# An antibody Fv against a UBX domain-containing protein

The starting design was an antibody Fv that sat against a helix of its target, a UBX domain-containing protein, mainly through the loops of VH.

Target sequence: MPGIFSFGLIYISDPQTSLMIRFPDGNKQQLAVSRKSKLMALVLYVAENGFSNERYELVTNFPRRKLSYMDFELTLEDVGLYPQESVFVQAR

Starting design: VH: QVQLQESGPGLVKPSETLSLTCTVSGGSVSAGELSWIRQPPGKGLEWIGYILLGNRIKYNPSLKSRVTISVDTAKNQFSLNLNSVTAADTAVYYCARTGLKLVGGVYLLGGMDVWGQGTPVTVSS VL: DIVMTQSPLSLPVTPGEPASMSCRSSQSLDKSDGFTRLDWYLQKPGQSPQLLIYLVSNRDSGVSDRFSGSGSGTNFTLKISRVEAEDVGVYYCMQRSHTPYTFGPGTKVDIK

Predicted starting complex, target first:
């Protein structure tokens, strides 16, 4: 798809995913984004929240995935983070 | 708000190494994409290289043999070393940060939305 | 390396009137993810560059809606709907679709 379409209305990328990001301090955030987003974007998002990739890693549990060790150019869809998923931020 | 400030000597002798540091405040040096850019007097902008996520580095091929970008996470700084300088390396040097944006529901890196004030460097005997 | 060109290199303007400038790249900047990584920066006299527009058409936070960007492939345009005195400076387009990132030579906007 070349670029983002607009017909004078709000364009929303399809399809979406709902991620529950669970931080090591017990805080959690729900993030609703296009599954075309790259894993790099998720890692950057977590880093902006104070959890740098050098010290923290992102994992899922069912199935177990160590996201921080995958190719960050893969999309959320490519790594199976849809239609919903809990992503845990933990110390390395 | 993220802020960036360049520091380093303003005068460097030919054949020596130019060393600059960019201090990040209001954010992490490990977040976003952090670039060095330079501007020779009266001329346009040249991208030198970036560091992404604190450890993923790319350099402009025109400078790759002479340039090193590094990070000090404890001081929240990233640095530029440029070896074997000549008068052609005289410029104002900027650090800049490219942050995450949400566009059409997709998160991705946007433009360089934070710049340092720039530090002039003269290469002269 | 992708060569960026800009036209015109000098653009005298009258406050209150529209202005338009173009940026061209030597190769398509379109990417398979559907995003074109073409940004616009303004460097006011004596200042650092500041981001105006990212990803062709998205205004950065705090940028006046008088500024708009458009284009695709190799051809891009920045428009100012009503020029103001504080718009004086050099406007650079920049591509980050491919490394090395490259800037255009700039369009210098001055009041007539």
């Amino acid at each position: 798809m070349p670029g983002i379409f607009s017909f004078g209305l709000i364009y929303i990328s399809d399809p979406q995913t709902s991620l529950m990001i669970r931080f090591p301090d017990g805080n959690k955030q729900q993030l609703a984004v296009s599954r075309k987003s790259k894993l790099m974007a998720l890692v950057l998002y977590v880093a902006e929240n104070g959890f740098s990739n050098e010290r923290y890693e992102l994992v899922t549990n069912f199935p177990r995935r160590k996201l921080s060790y995958m190719d960050f150019e893969l999309t959320l869809e490519d790594v199976g983070l849809y239609p919903q998923e809990s992503v845990f931020v933990q110390a390395r | 708000q993220v802020q960036l400030q360049e520091s380093g000597p303003g005068l460097v002798k030919p054949s020596e190494t130019l060393s600059l540091t960019c201090t990040v405040s209001g954010g992490s040096v490990s977040a976003g994409e952090l670039s060095w850019i330079r501007q020779p007097p009266g001329k346009g902008l040249e991208w030198i290289g970036y560091i992404l996520l604190g450890n993923r580095i790319k350099y402009n091929p025109s400078l790759k043999s002479r340039v090193t970008i590094s990070v000090d996470t404890a001081k929240n700084q990233f640095s530029l070393n440029l070896n074997s300088v000549t008068a052609a390396d005289t410029a104002v040097y900027y650090c800049a940060r490219t942050g995450l944006k949400l566009v059409g529901g997709v998160y991705l890196l946007g433009g360089m939305d934070v710049w340092g004030q720039g530090t002039p460097v003269t290469v002269s005997s | 390396d992708i060569v960026m060109t800009q036209s015109p290199l000098s653009l005298p303007v009258t406050p209150g009137e529209p202005a338009s400038m173009s940026c061209r790249s030597s190769q398509s900047l379109d990417k398979s993810d559907g995003f074109t990584r073409l940004d616009w920066y303004l460097q006011k006299p004596g200042q650092s560059p500041q981001l105006l527009i990212y990803l062709v058409s998205n205004r950065d936070s705090g940028v006046s809606d008088r500024f708009s960007g458009s284009g695709s492939g190799t051809n891009f345009t920045l428009k100012i709907s009503r020029v103001e005195a504080e718009d004086v400076g050099v406007y650079y387009c920049m591509q980050r679709s491919h490394t090395p990132y490259t800037f255009g030579p700039g369009t210098k906007v001055d009041i007539k």

All structures, and every verdict on whether an edit strengthened, weakened or maintained binding, came from computation and were not measured. Numbering is sequential along each chain. Binder residues are marked VH or VL, and all others belong to the target.

From CDR-H2, VH Leu53 lay against Met40, Val43 and Leu44 of the helix and nearby Phe72. From CDR-H3, VH Leu100 covered Ala41, Leu44 and Tyr45, VH Arg97 formed a salt bridge with Glu48, and VH Tyr107 reached the adjoining strand. VL lay at the edge, near Lys38.

## CDR-H3, the helix and the strand

Trial 1 changed VH leucine 100 to phenylalanine, VH glycine 104 to phenylalanine and VL aspartate 33 to glutamate. The leucine had covered the helix and made a backbone hydrogen bond to Glu48, while the glycine had grazed Tyr11 and the aspartate Lys38. The predicted effect was strongly negative, and no reliable pose emerged. The added rings may have crowded the interface, but no single edit could be blamed.

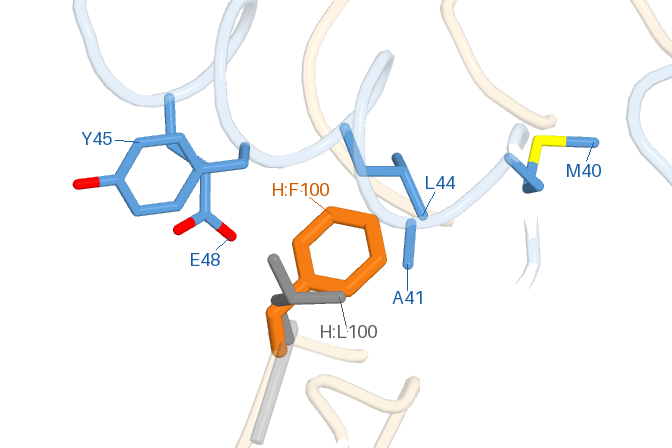
VH leucine 100 (gray) to phenylalanine (orange), overlaid on the earlier pose, with target Ala41, Leu44 and Tyr45 (blue). The close-ups each come from a single predicted structure, whose polar contacts are dashed; some don't hold up in repeat predictions, and the text doesn't count them.

Trial 2 changed VH tyrosine 107 to threonine. The tyrosine had touched Leu31, Val33 and Tyr45, with a backbone hydrogen bond to Ser37. The edit was predicted to be strongly deleterious, and the Fv could not be placed with confidence. Threonine, short and branched at its beta carbon, probably could not fill the space between strand and helix.

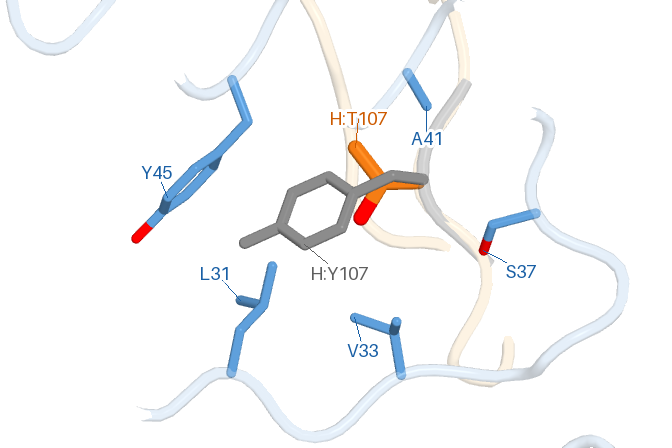
VH tyrosine 107 to threonine, overlaid on the earlier pose, with target Leu31, Val33 and Tyr45.

## CDR-H1, CDR-L1 and their neighbours

Trial 3 changed VH glycine 32, which had brushed Leu44, to valine. The predicted effect was negative. Valine only skimmed Leu44 and Glu48, so the contacts offered little explanation; the loop may have needed glycine's flexibility.

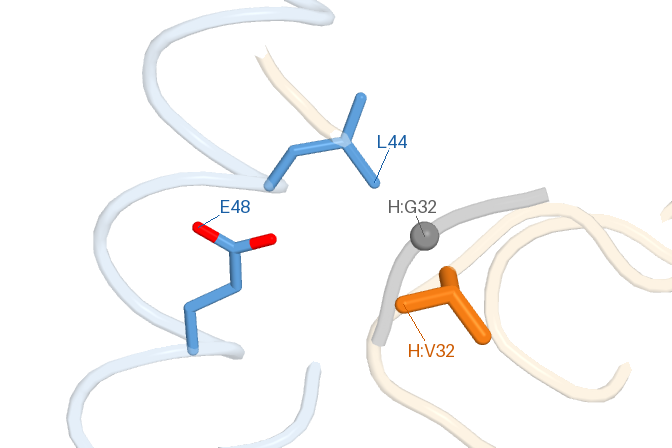
VH glycine 32 to valine, with target Leu44 and Glu48.

Trial 4 changed VL aspartate 33, in light contact with Lys38, to methionine. This was predicted to be deleterious. The pose shifted, and methionine grazed Lys36 instead. A negative charge probably suited this lysine-bearing target loop better.

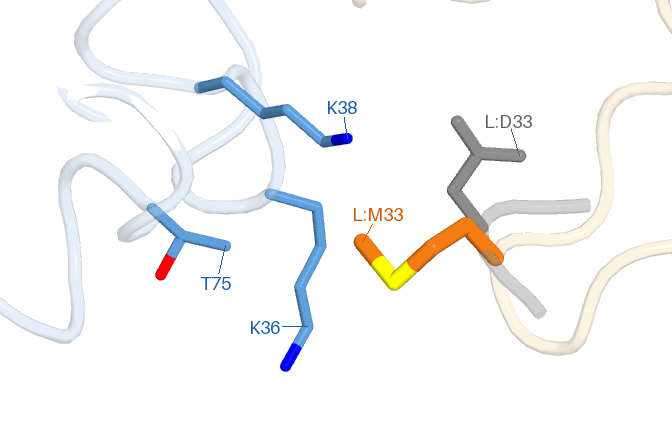
VL aspartate 33 to methionine, with target Lys36 and Lys38.

Trial 5 changed VH serine 30 to arginine, VH glycine 54 to arginine and VH leucine 109 to valine. The serine had hydrogen-bonded to Glu54, which the glycine just reached, and the leucine had rested on Leu44. The predicted effect was strongly negative, with no dependable pose. Bulky arginines or reduced cover of Leu44 could have been responsible.

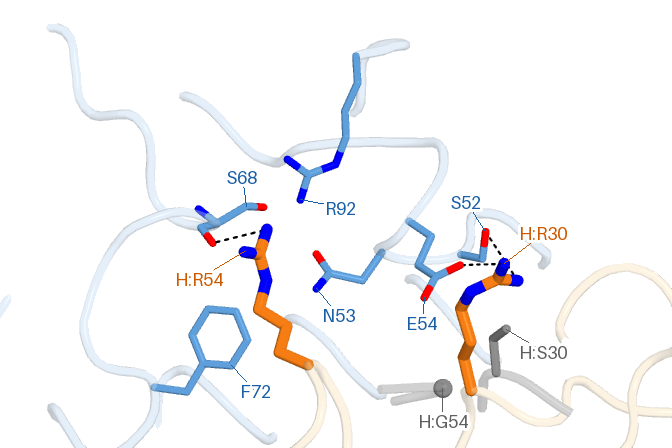
VH serine 30 and glycine 54 to arginine, with target Ser52, Asn53 and Glu54.

## The hydrophobic face beneath CDR-H2 and CDR-H3

Trial 6 changed VH leucine 52 to isoleucine, VH leucine 102 to isoleucine and VH tyrosine 107 to glutamine. VH Leu52 had touched Met40, VH Leu102 had lacked a steady partner, and the tyrosine had spanned Leu31, Val33 and Tyr45. The combination was predicted to be beneficial and replaced the start as the best design so far.

VH Ile52 now lay against Leu44, and VH Ile102 brushed Val33. VH Gln107 met Val33, Ala41 and Tyr45 and kept the backbone bond to Ser37. Elsewhere, VH Ser30 gained contact with Ser52, while VH Arg97 lost its salt bridge. Better packing on the helix may have helped, although no edit could be credited alone.

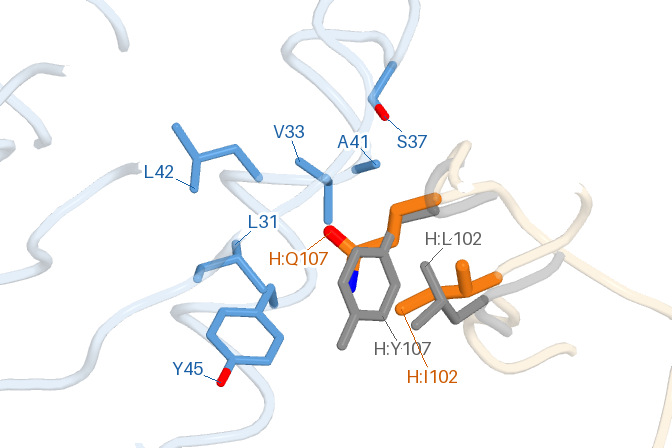
VH tyrosine 107 to glutamine and leucine 102 to isoleucine, with target Val33, Ala41 and Tyr45.

Trial 7 changed VH leucine 100, still seated on Ala41, Leu44 and Tyr45, to isoleucine. The edit was predicted to be strongly deleterious and left the pose uncertain. Because these residues are isomers, the result suggested that the position of the branch mattered.

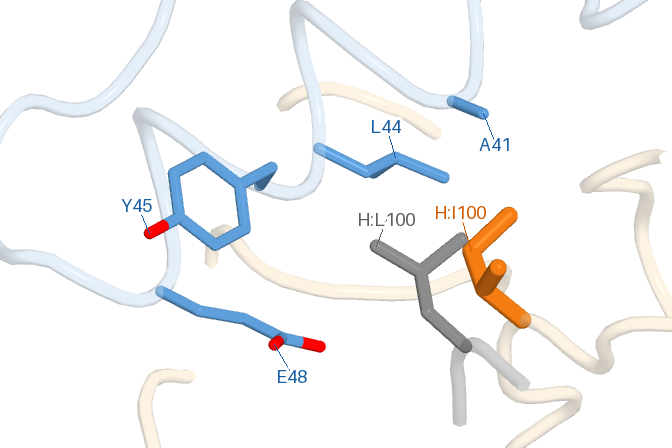
VH leucine 100 to isoleucine, with target Ala41, Leu44 and Tyr45.

Trial 8 changed VH leucine 100 to glutamine, VH glycine 105 to histidine and VH valine 106 to serine. The leucine had covered the helix, the glycine had bonded backbone to backbone with Ser34, and the valine had touched Ser34, Lys36 and Ser37. The predicted effect was strongly negative, and no reliable complex was obtained. Lost hydrophobic packing and a disturbed loop backbone were both plausible causes.

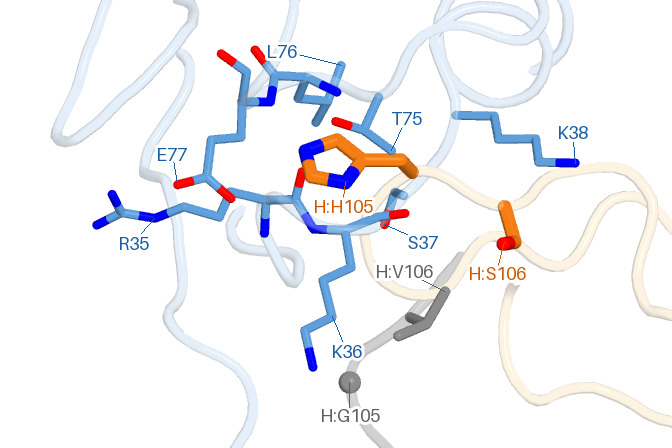
VH glycine 105 to histidine and valine 106 to serine, overlaid on the earlier pose, with target Lys36, Ser37 and Lys38.

Trial 9 changed VH isoleucine 52, which had rested on Leu44, to valine. This was predicted to be strongly deleterious, leaving no convincing pose. Valine is one carbon smaller than leucine or isoleucine and may have fallen short of the helix.

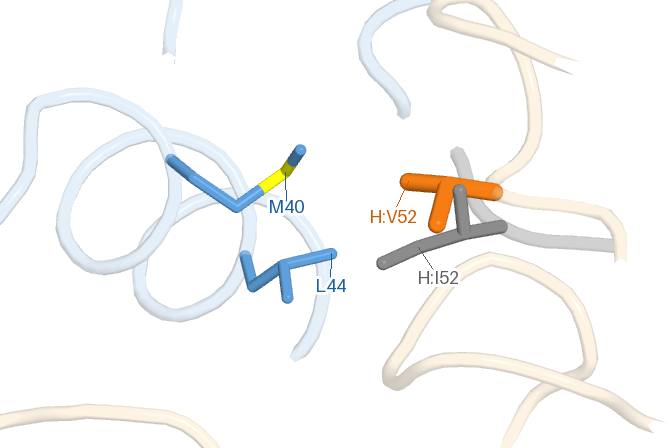
VH isoleucine 52 to valine, with target Met40 and Leu44.

Trial 10 changed only VH leucine 100 to glutamine, over Ala41, Leu44 and Tyr45. The predicted effect was strongly negative, and the Fv again lacked a trustworthy placement. Burying a polar amide on this largely nonpolar patch was probably costly, and could have sufficed to explain trial 8.

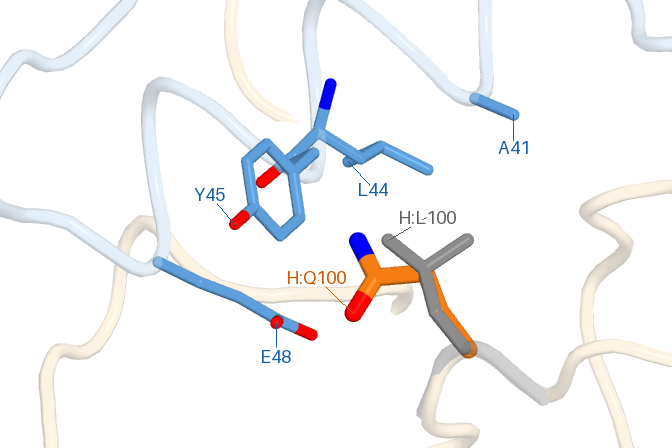
VH leucine 100 to glutamine, overlaid on the earlier pose, with target Ala41, Leu44 and Tyr45.

## The target's Glu54 loop and the adjacent helix

Trial 11 changed VH glycine 54, which had scarcely reached target Glu54, to asparagine. The edit was predicted to be beneficial and was carried forward. Asparagine hydrogen-bonded to Glu54, suggesting that a polar side chain suited this acidic edge.

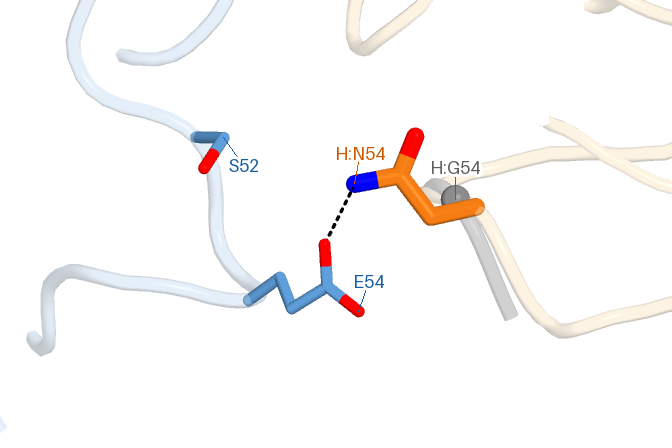
VH glycine 54 to asparagine, with target Ser52 and Glu54.

Trial 12 changed VH leucine 100 to isoleucine in this updated design, where leucine still met Ala41, Leu44 and Tyr45. The predicted effect was strongly negative. Isoleucine kept Ala41 and Leu44 but lost Tyr45. VH Val106, VH Gln107 and VH Leu109 also lost their packing against Ser37, Ala41 and Leu44, respectively. Although VH Ile52 gained Met40 and VH Gln107 a backbone bond with Lys38, beta branching appeared to unsettle the fit of CDR-H3.

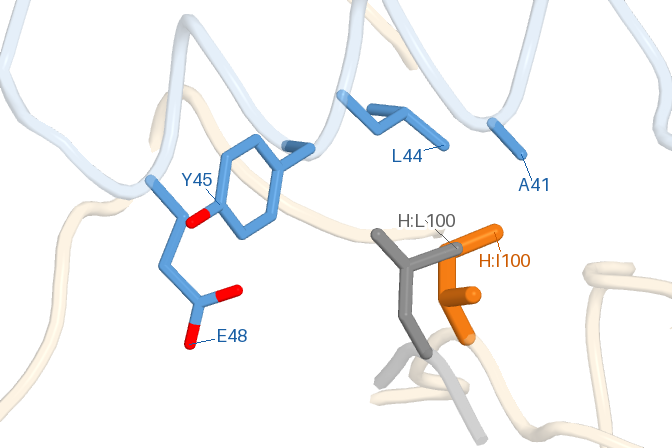
VH leucine 100 to isoleucine, with target Ala41, Leu44, Tyr45 and Glu48.

Trial 13 changed VH glutamine 107 to leucine. In the best design so far, glutamine had touched Val33 and Ala41 and made a backbone bond to Ser37. The predicted effect was positive, and the edit was kept. Leucine preserved that bond and settled against Ala41 and Tyr45. Like tyrosine and glutamine, it reached farther than threonine, and it probably matched these nonpolar surfaces better than an amide.

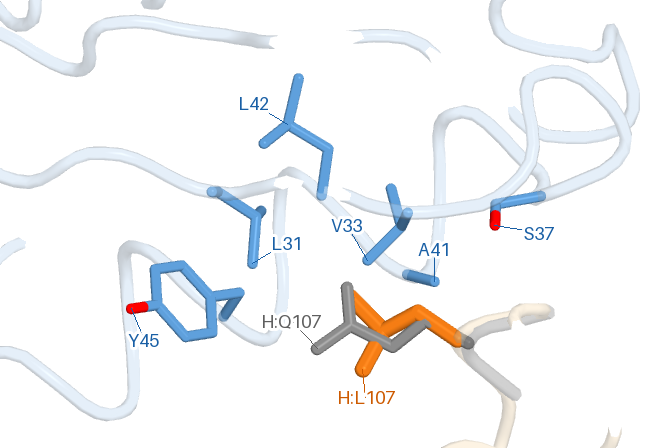
VH glutamine 107 to leucine, with target Ser37, Ala41 and Tyr45.

Trial 14 changed VH asparagine 54, hydrogen-bonded to target Glu54, to lysine. This was predicted to be neutral, so asparagine stayed. Lysine only grazed Glu54, and VL Arg37 no longer lay close to the like-charged Lys38. The hydrogen bond thus seemed replaceable, perhaps by more favorable charge interactions.

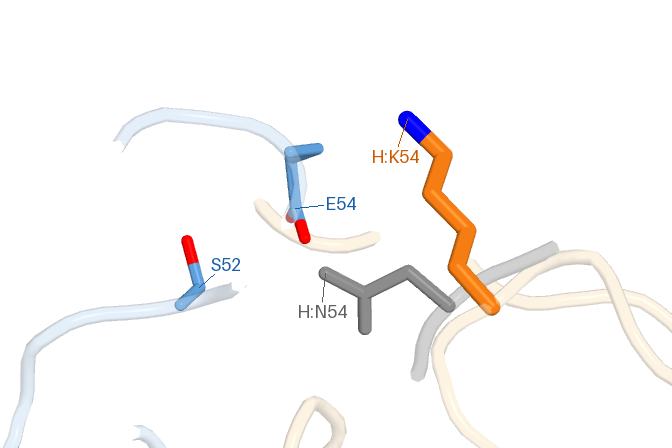
VH asparagine 54 to lysine, with target Ser52 and Glu54.

## Around target Phe72 and Lys38

Trial 15 changed VH serine 30 to valine, VH leucine 53 to tyrosine and VH leucine 108 to isoleucine. The serine had touched Ser52, VH Leu53 had covered Met40, Val43, Leu44 and Phe72, and VH Leu108 had brushed Ala41. The predicted effect was negative.

Valine retained Ser52, but tyrosine lost Val43 and isoleucine had no steady contact. VH Leu109 gained Met40, while VH Arg56 left Phe72 and the VH Arg97 salt bridge, present again in the best design so far, broke. The larger ring may have fitted poorly, but its effect was not isolated.

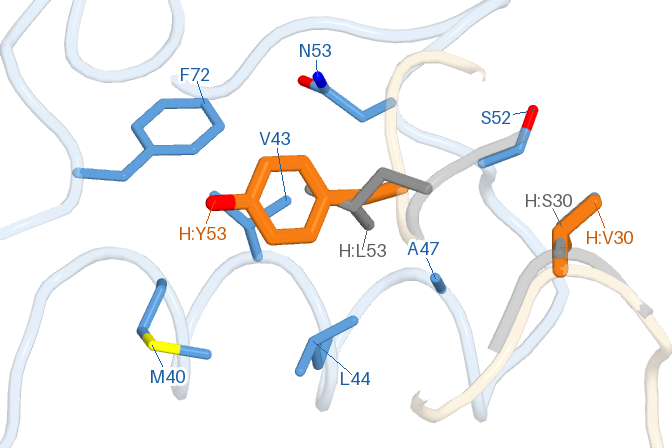
VH leucine 53 to tyrosine and serine 30 to valine, with target Met40, Val43, Ser52 and Phe72.

Trial 16 changed VH leucine 53, on that same hydrophobic patch, to aspartate. The edit was predicted to be deleterious. Aspartate merely brushed target Asn53, and VH Ile52 traded Leu44 for Met40. VH Thr73 replaced VH Asn54 in bonding to Glu54, and VH Arg97 lost its salt bridge. The patch probably could not accommodate a charge.

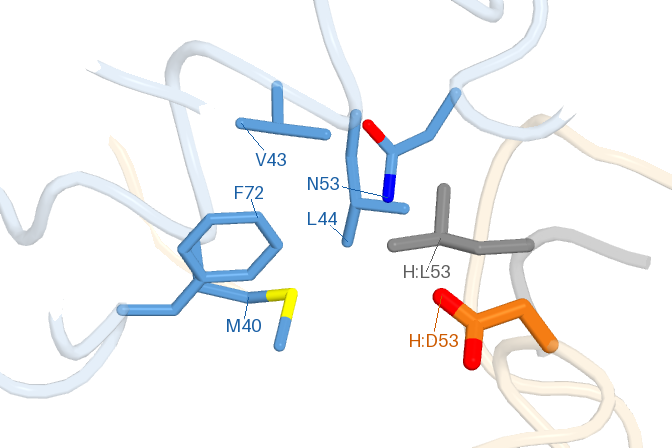
VH leucine 53 to aspartate, with target Met40, Leu44, Asn53 and Phe72.

Trial 17 changed VL arginine 37, whose positive charge had lain near Lys38, to tyrosine. The edit was predicted to be neutral and was not retained. Tyrosine made no lasting target contact, and any repulsion it relieved had presumably been small.

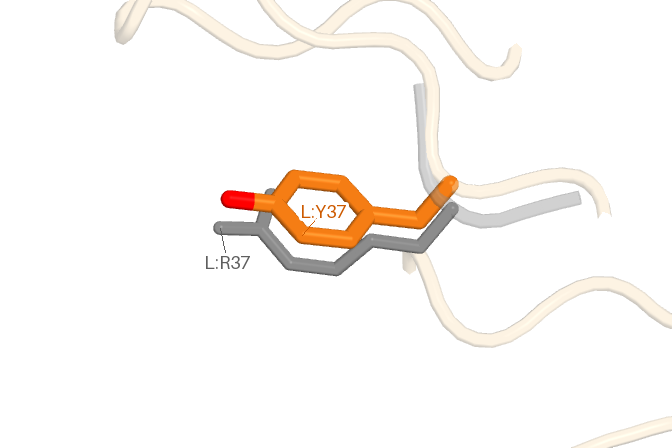
VL arginine 37 to tyrosine, with no target residue near enough to be drawn.

## The whole interface

The best design overall came from trial 13 and carried VH Ile52, VH Asn54, VH Ile102 and VH Leu107. Relative to the start, their combined predicted effect was strongly positive, and the interface was modelled with confidence.

Final design: VH: QVQLQESGPGLVKPSETLSLTCTVSGGSVSAGELSWIRQPPGKGLEWIGYIILNNRIKYNPSLKSRVTISVDTAKNQFSLNLNSVTAADTAVYYCARTGLKIVGGVLLLGGMDVWGQGTPVTVSS VL: DIVMTQSPLSLPVTPGEPASMSCRSSQSLDKSDGFTRLDWYLQKPGQSPQLLIYLVSNRDSGVSDRFSGSGSGTNFTLKISRVEAEDVGVYYCMQRSHTPYTFGPGTKVDIK

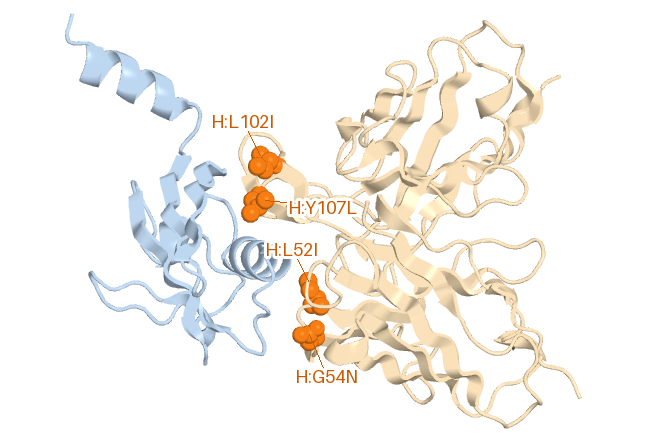
The final complex, with the target pale blue, the binder pale orange and side chains that differ from the start as orange spheres.

The predictions favored closely fitted aliphatic side chains along the target helix: VH Leu100 and VH Leu107 over Ala41 and Tyr45, VH Ile52 and VH Leu109 on Leu44, and VH Leu53 against Met40, Val43, Leu44 and Phe72. At the rim, they favored asparagine or lysine at VH 54 and aspartate at VL 33, which formed a salt bridge with Lys38 in the final model. That model also retained the VH Arg97 salt bridge to Glu48 and backbone bonds from CDR-H3 to Ser34 and Ser37.

The predictions argued against isoleucine or glutamine at VH 100, shortening VH 52 to valine or VH 107 to threonine, aspartate at VH 53, valine at VH 32 and methionine at VL 33. On the helix, side-chain shape appeared to matter as much as hydrophobicity.